Editing an antibody Fv against a Rhodobacterales Hpt domain protein

Target, an Hpt domain protein from Rhodobacterales: MIDWPRVAELRDEIGVTEFDEVVPLFLQEVEATIADLPLRLHSAPETEAALHSLRGSALNLGFSAFAAICDDYEKTASAGDTAGIDMTLIAGLYEQSREAFLRDLPNQIAA

Starting Fv, with its heavy chain (HC) and light chain (LC) each numbered sequentially: VH: EVQLVQSGAEVKKPGSSVKVSCKASGGSIKNLITSWVRQAPGQGLEWMGGILAIDGTANYAQKFQGRVTITADESTSTAYMELSSLRSEDTAVYYCARSPPGFPLFFSWGQGTLVTVSS VL: NFMLTQPHSVSESPGKTVTISCTRSSGSISSIFVYWYQQRPGSAPTTVIYRKNDWTSGVPDRFSGSIDSSSNSASLTISGLKTEDEADYYCQSKDILTNHLVFGGGTKLTVL

Structure prediction before any mutation:
């Protein structure tokens, strides 16, 4: 669900203080992009770009399962198909990832 | 804390090239985007392009496409920006700045490098 | 790419509140995130991380940001204005389609 080694690498590269400040901003950006995504489904290029952005943000947070579904849907949109994109699945998997991340984050990076 | 340390000021003639370095002191550049942002005297900030070191992929602003080359060397934690075919309007302070992939916030800035283009 | 437009200058007295706008030229301001930077004369820019009512870093609580869909703009608001806030302020975002970064033209804040 969460790639904790990746999260730890990014935190070390950014800095502890900066990481704590940017995590909420990452979550806000992902949530806003998810909320806006239904409005983009009429355009395969816009859908592809939004999913590409979501995948990048997801990998920064270590949301590996969420990133995988964003990658799969990005490929589908790249082929011109947006009809099969399941917004309930995207929102649900994001929420599961967010809950796991926030619950476990203090213990995973405390050392 | 990682600090971005840039190479020193340069004076160049029109038509020549300049290459500015940006070293991450005390840290890695592996998973971060290093961007280059310039500021002409009395003017605003202008994004030129950026590179993700682990990927090696650079992205350039349309205005600079064909004249700018951005590279990164993970082993020395150093990024480079080379601007060719210099003109007097390329006189500016050139900054490097860092952001995570997919998140365009510059959380760290270099001190700036003045490049002066004059005949 | 879209453009971000800022007023060239704003001024206000110490202790008062100032708002610096950042207007998106095409597309919705609500579909992007806007970040702010402060640049004092002769210095490199420094990051002002926008985080409404939750600032836990070195950025004072009196700095806040907002989005206004009706004017298609983002705003940086500085309350309790201090002379040390006198600087140039830049907004910045990303165009998702091109993956290019976009800066506003900058706003000179004068504290009189």
């Amino acid at each position: 669900m969460i790639d904790w080694p990746r999260v730890a690498e990014l935190r070390d590269e950014i800095g502890v203080t900066e990481f704590d400040e940017v995590v909420p901003l990452f979550l806000q950006e992902v949530e806003a992009t998810i909320a806006d995504l239904p409005l983009r489904l009429h355009s395969a290029p816009e859908t592809e770009a939004a999913l590409h952005s979501l995948r990048g943000s997801a990998l920064n947070l270590g949301f590996s399962a969420f990133a995988a579904i964003c990658d799969d849907y990005e490929k589908t949109a790249s082929a011109g198909d947006t009809a099969g994109i399941d917004m309930t699945l995207i929102a649900g998997l994001y929420e599961q990832s967010r809950e796991a991340f926030l619950r476990d984050l203090p213990n995973q990076i405390a050392a | 804390e990682v600090q971005l340390v840039q190479s020193g000021a340069e004076v160049k003639k029109p038509g020549s090239s300049v290459k500015v370095s940006c070293k991450a002191s005390g840290g890695s550049i592996k998973n971060l985007i290093t961007s280059w942002v310039r500021q002409a005297p009395g003017q605003g900030l202008e994004w030129m392009g950026g590179i993700l070191a682990i990927d090696g992929t650079a992205n350039y602003a349309q205005k600079f496409q064909g004249r700018v080359t951005i590279t990164a060397d993970e082993s020395t934690s150093t990024a480079y920006m080379e601007l060719s075919s210099l003109r007097s309007e390329d006189t500016a302070v050139y900054y490097c700045a860092r952001s995570p992939p997919g998140f365009p916030l510059f959380f760290s800035w270099g001190q700036g490098t003045l490049v002066t283009v004059s005949s | 790419n879209f453009m971000l437009t800022q007023p060239h200058s704003v001024s206000e007295s110490p202790g008062k509140t100032v708002t610096i706008s950042c207007t998106r030229s095409s597309g919705s301001i609500s579909s992007i995130f806007v970040y702010w930077y402060q640049q004092r004369p002769g210095s490199a820019p420094t990051t002002v991380i926008y985080r409404k009512n939750d600032w836990t870093s070195g950025v004072p609580d009196r700095f806040s940001g907002s989005i206004d869909s009706s004017s298609n703009s983002a705003s940086l608001t500085i309350s309790g204005l201090k002379t040390e806030d006198e600087a140039d302020y830049y907004c910045q975002s990303k165009d998702i389609l091109t993956n290019h970064l976009v800066f506003g033209g900058g706003t000179k804040l004068t504290v009189l």

All structures and binding effects described here were computed, and none were measured.

1. HC S28P, in CDR-H1, left predicted affinity about where it was. The serine had only grazed target E13, and the proline ring rested against that glutamate more fully. Proline offers a small nonpolar surface but nothing to pair with a negative charge, which may be why the closer fit counted for so little. The starting Fv remained the working design.

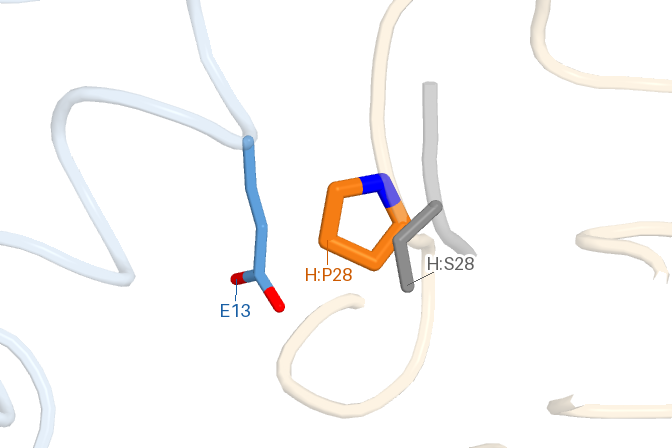
HC S28P beside target E13, with the old side chain in gray, the new one in orange and the target residue in blue. Throughout, dashed lines are the polar contacts of just the one model drawn; only those that persist from model to model count as bonds in the text.

2. LC Y35K in CDR-L1 and LC S57Q in CDR-L2 together scored level with the working design. At LC 35, a hydrogen bond to target E29 became a salt bridge. LC S57 had lain against target E21 and made hydrogen bonds to it, one involving backbone, whereas the glutamine found no lasting partner. Elsewhere, LC K52 reached target Q28 and formed a salt bridge with target E31, while contacts with target R6, V22 and E46 dropped away. The gains and losses may have cancelled, and neither edit was kept.

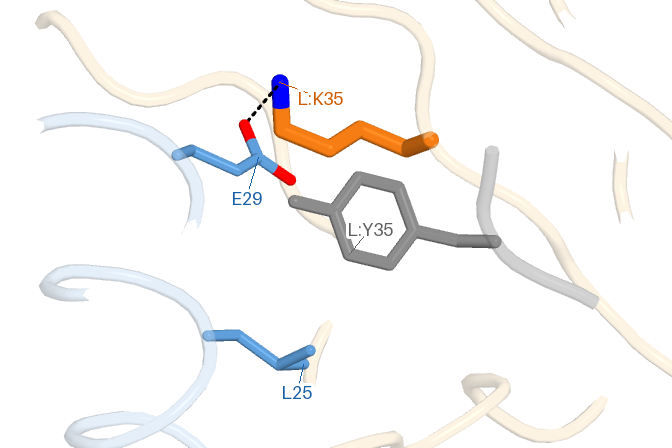
LC Y35K with target L25 and E29.

3. With LC K52I, in CDR-L2, computed binding was essentially unchanged. The lysine had no stable contact in the working design, and the isoleucine settled against target Q28. In exchange, HC N31 left target R6, HC F103 left target V22, and LC S57 lost its backbone hydrogen bond to target E21. A branched hydrocarbon could evidently lie along the glutamine, but it brought no net benefit here, and the working design stayed as it was.

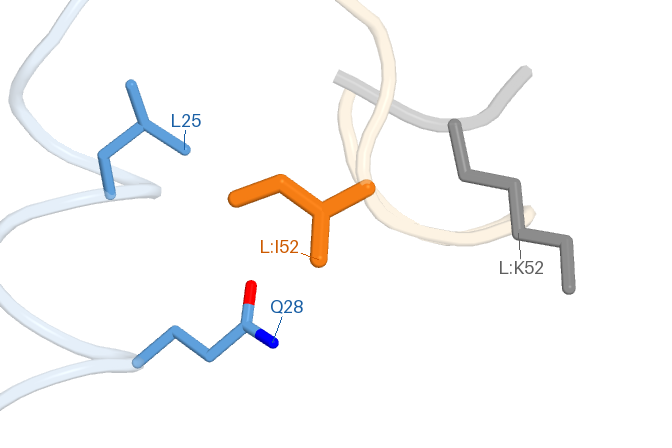
LC K52I near target L25 and Q28.

4. Pairing HC P101N in CDR-H3 with LC F33K in CDR-L1 made no clear difference to predicted affinity. HC 101 kept its backbone hydrogen bond to target N60, a type of bond that need not depend on the side chain. LC F33 had covered target E29 and A32. The lysine lay along target Q28 and E29 instead, hydrogen bonding to Q28 without forming a salt bridge to E29. LC S31 gained contact with target D36, but hydrogen bonds were lost from HC N31 to target E9 and E13 and from LC S57 to target E21. Both edits were dropped.

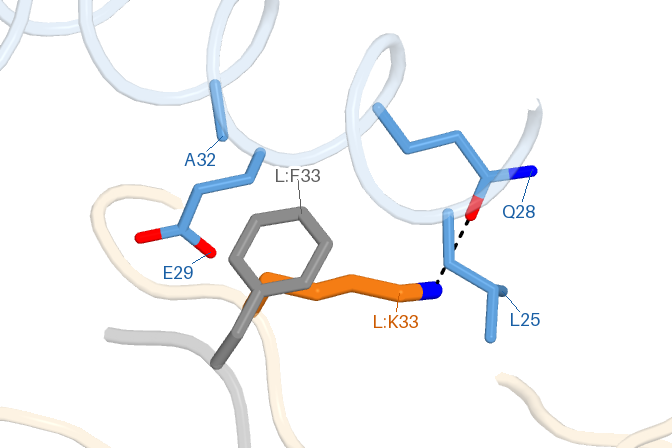
LC F33K among target L25, Q28, E29 and A32.

5. HC K30Y, in CDR-H1, scored below the working design. The lysine had formed a salt bridge with target E9, while the tyrosine held no consistent contact. Its neighbor HC N31 also lost a backbone hydrogen bond and close contact with target E13. HC E1 no longer sat near the like charge of target E18, but any relief was insufficient. The cost may have come from removing a positive charge beside an acidic helix, or from unsettling HC N31, more than from the particular salt bridge. The lysine was retained.

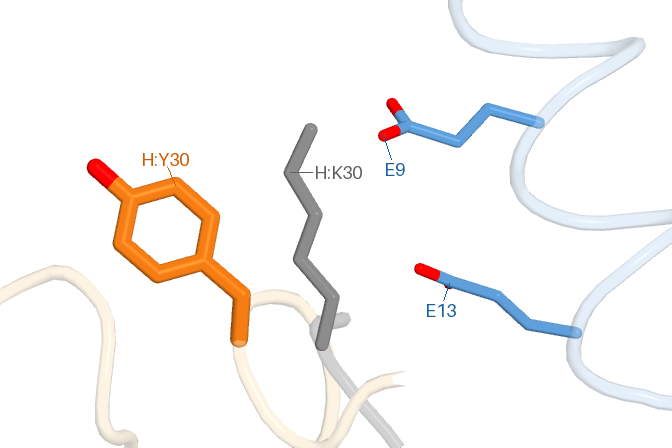
HC K30Y with target E9 and E13.

6. LC Y35K on its own left computed binding about the same. Once more, the hydrogen bond to target E29 became a salt bridge. HC L105 picked up target V22 and L25, and HC F107 picked up target E18. Meanwhile, HC N31, HC F103 and LC F33 let go of target R6, V22 and A32, respectively. Charged groups must shed water to pair at an interface, so the salt bridge may have been worth no more than the tyrosine's neutral hydrogen bond. The tyrosine stayed.

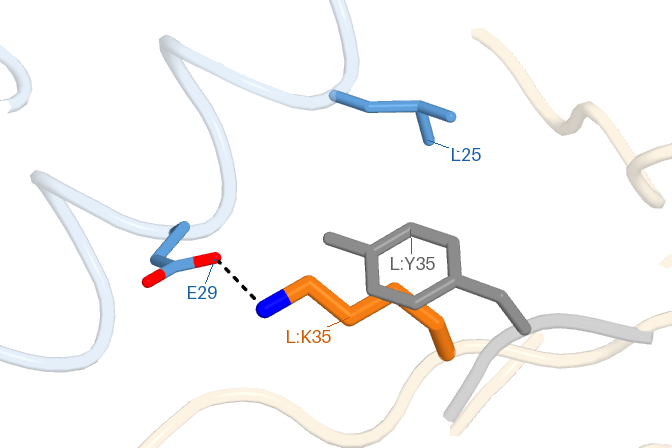
The single edit LC Y35K beside target L25 and E29.

7. The HC K30R mutant scored on a par with the working design and was not carried forward. The arginine did not reproduce the salt bridge to target E9 and only brushed target E13, so that bridge appeared dispensable. Unlike tyrosine, arginine preserved both the positive charge and the contacts of HC N31. Either could explain why it was tolerated.

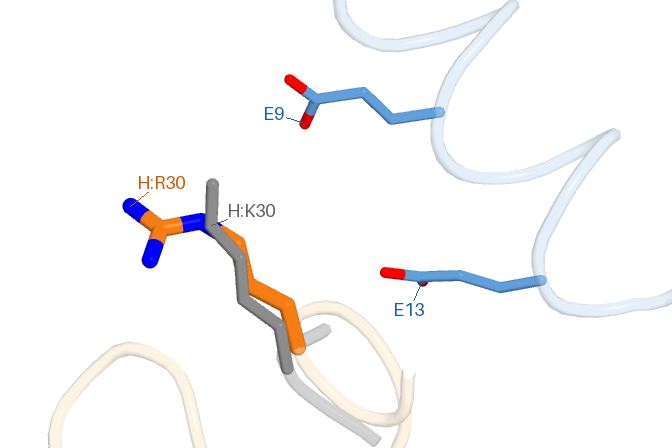
HC K30R with target E9 and E13.

8. With LC F33M, in CDR-L1, predicted affinity rose. The phenylalanine had sat against target E29 and A32, and the methionine lay along target Q28 and E29. HC P100 gained contact with target L10, as did LC S31 with target D36. The gain came despite the loss of the HC K30 salt bridge and of hydrogen bonds from HC N31 to target E9 and E13. A flexible, uncharged chain may have followed this helix surface better than a rigid ring. Lysine had reached the same two residues without benefit, though a second edit clouded that comparison. This mutant became the working design.

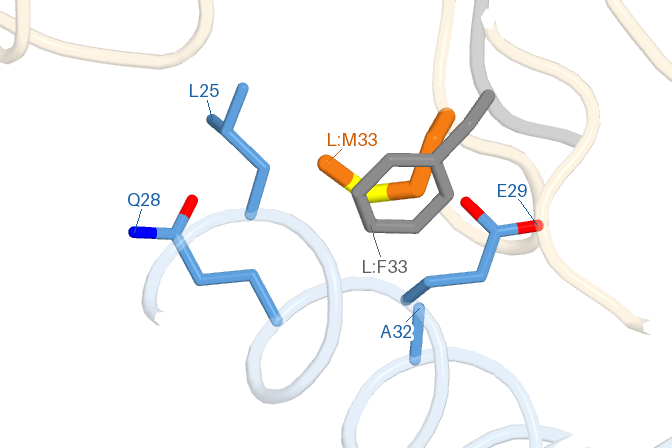
LC F33M among target L25, Q28, E29 and A32.

9. LC S30G, also in CDR-L1, produced no appreciable change in computed binding. Neither serine nor glycine engaged the target in a sustained way. On the other chain, HC K30 recovered its salt bridge to target E9 and HC N31 its hydrogen bond to the same residue. Their return without a gain again suggested that bonds to target E9 contributed little. The serine was kept.

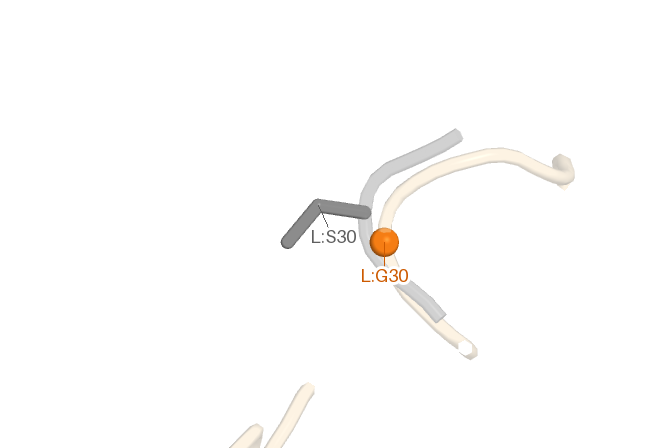
LC S30G, with no target residue close enough to be drawn.

10. After LC K94R, in CDR-L3, computed binding went up. In the working design, the lysine had hydrogen bonded to target S53. The arginine kept that bond and added a salt bridge to target E29, with no contacts lost elsewhere. Its longer reach and broad guanidinium group, which can donate several hydrogen bonds, probably let it serve both partners at once. The edit joined LC F33M in the working design.

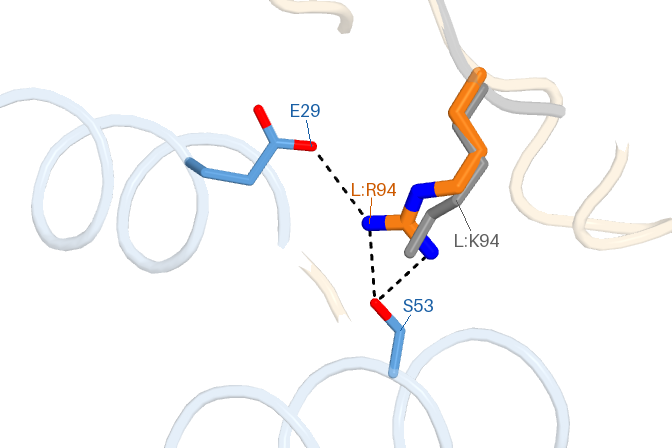
LC K94R with target E29 and S53.

11. LC I32P in CDR-L1 and LC L97I in CDR-L3 together scored above the working design. Little changed at the edited sites: the proline just skimmed target E29 and R40, where isoleucine had made no lasting contact, and LC I97 leaned on target E46 as leucine had. Nearby, however, LC S28 and S30 both gained hydrogen bonds to target D36, and LC S31 met target A32. The new LC R94 salt bridge was lost, along with contacts from HC P104 to target E29 and LC I96 to target S53. Proline restricts the backbone and may have presented the loop's serines to the target, but neither edit was tested alone. Both were carried forward.

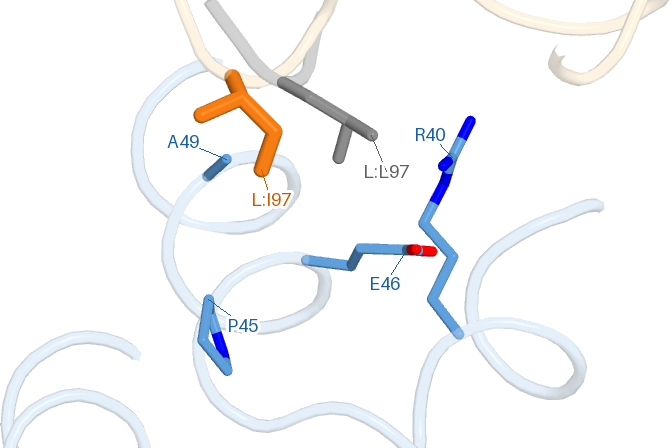
LC L97I near target R40, P45, E46 and A49.

12. With HC L32Y in CDR-H1 and LC P32E in CDR-L1, predicted affinity held steady. The tyrosine kept the leucine's contact with target E13 and extended to target L10, while the new glutamate sat close to the like charge of target E29. Target E13 also changed partners, giving up a hydrogen bond and close contact with HC N31 for a salt bridge with HC R98 and contacts with HC V2, including a hydrogen bond between backbones. HC P100 came away from target F26. Charge repulsion may have offset the added nonpolar contact, though the two effects could not be separated. Neither edit was adopted.

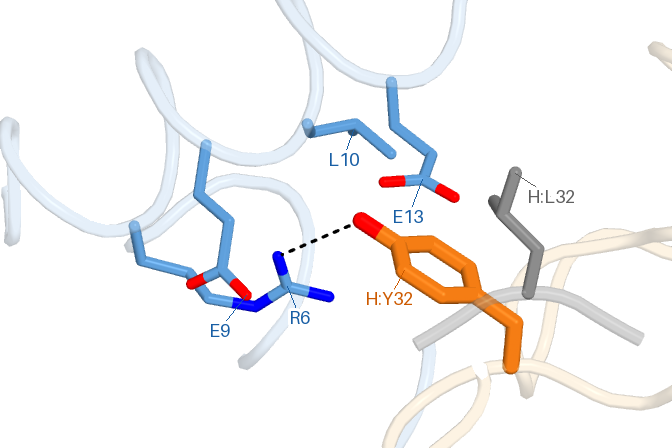
HC L32Y with target R6, E9, L10 and E13.

13. With HC L32K, predicted affinity fell. The lysine lay against target E13 much as leucine had and formed no salt bridge, despite the opposite charges. The only contact lost was between LC R51 and target E21, so the contacts did not readily explain the drop. One possibility is that a partly buried, unpaired charge was costly at this position. The working design kept its leucine.

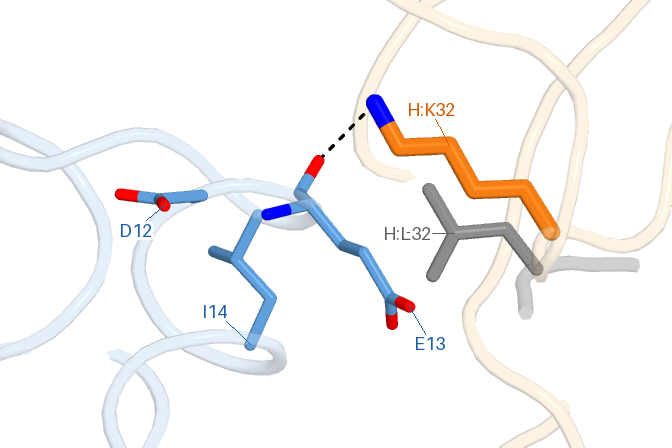
HC L32K beside target D12, E13 and I14.

14. When HC F103I in CDR-H3 was combined with LC I97R in CDR-L3, computed binding went down. The phenylalanine had spanned target V22, L25, F26 and E29, and the smaller isoleucine reached only F26. At LC 97, the arginine rested on target A49 and left target E46 rather than pairing with it. HC S28 gained a hydrogen bond to target E13, but LC S30 lost its bond to target D36, and LC I49 and R51 lost contact with target L25 and E21, respectively. Poorer coverage of the hydrophobic patch was a plausible cause, although the arginine could have contributed too. Both edits were discarded.

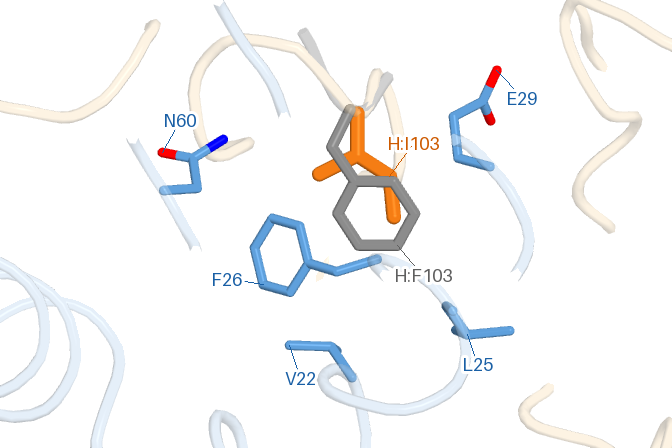
HC F103I with target V22, L25, F26, E29 and N60.

15. HC P100L in CDR-H3, together with LC K52I in CDR-L2, scored above the working design. The proline had touched only target F26, whereas the leucine reached target L10, I14, F26 and N60. LC I52 again lay against target Q28, and LC Y50 replaced LC I49 on target L25. Target E29 lost its contact with HC F103 and a backbone hydrogen bond with LC M33. A larger aliphatic side chain filling a mostly hydrophobic site offered a likely explanation. LC K52I had been neutral alone, but that was in the starting Fv, so a contribution here could not be excluded. Both edits were kept.

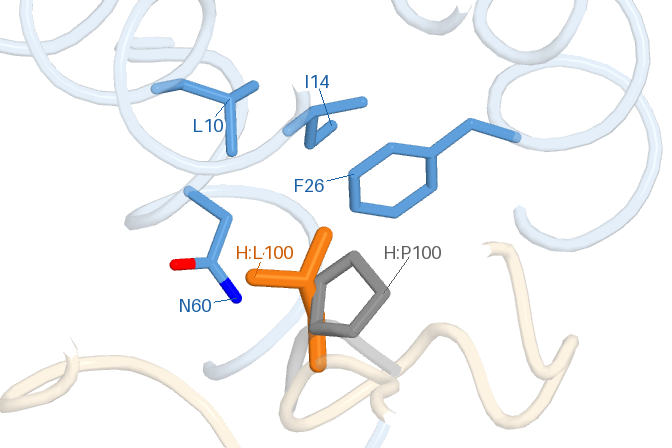
HC P100L among target L10, I14, F26 and N60.

That last mutant was the best design overall, with predicted affinity far above the start and a confidently modelled interface. It carried HC P100L and LC I32P, F33M, K52I, K94R and L97I.

Final Fv: VH: EVQLVQSGAEVKKPGSSVKVSCKASGGSIKNLITSWVRQAPGQGLEWMGGILAIDGTANYAQKFQGRVTITADESTSTAYMELSSLRSEDTAVYYCARSLPGFPLFFSWGQGTLVTVSS VL: NFMLTQPHSVSESPGKTVTISCTRSSGSISSPMVYWYQQRPGSAPTTVIYRINDWTSGVPDRFSGSIDSSSNSASLTISGLKTEDEADYYCQSRDIITNHLVFGGGTKLTVL

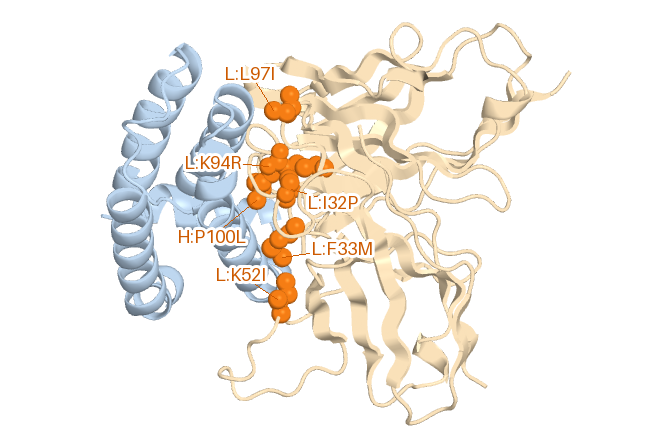
The whole final complex, with the target in pale blue, the binder in pale orange and the side chains that differ from the start as orange spheres.

Against this target, the predictions favored a CDR-H3 that covered the hydrophobic helix faces with sizeable nonpolar side chains. That meant leucine at HC 100 against target L10, I14 and F26, and phenylalanine at HC 103 across target V22, L25 and F26, supported by HC L105 and F107. Backbone hydrogen bonds from HC P101 and G102 tied the same loop to target N60 and S57.

Around that core, they favored a flexible, uncharged methionine at LC 33 along target Q28, E29 and A32, and arginine at LC 94 as a hydrogen bond partner for target S53. Proline at LC 32 and isoleucine at LC 97 were favored as a pair, with the small hydroxyl side chains of CDR-L1 engaging target D36.

The changes to avoid, by these predictions, were tyrosine in place of the positive residue at HC 30, lysine at HC 32, and a smaller HC 103 combined with arginine at LC 97. Although the target surface was acidic, salt bridges were an unreliable guide to computed binding: several came and went without effect, and the final interface had none.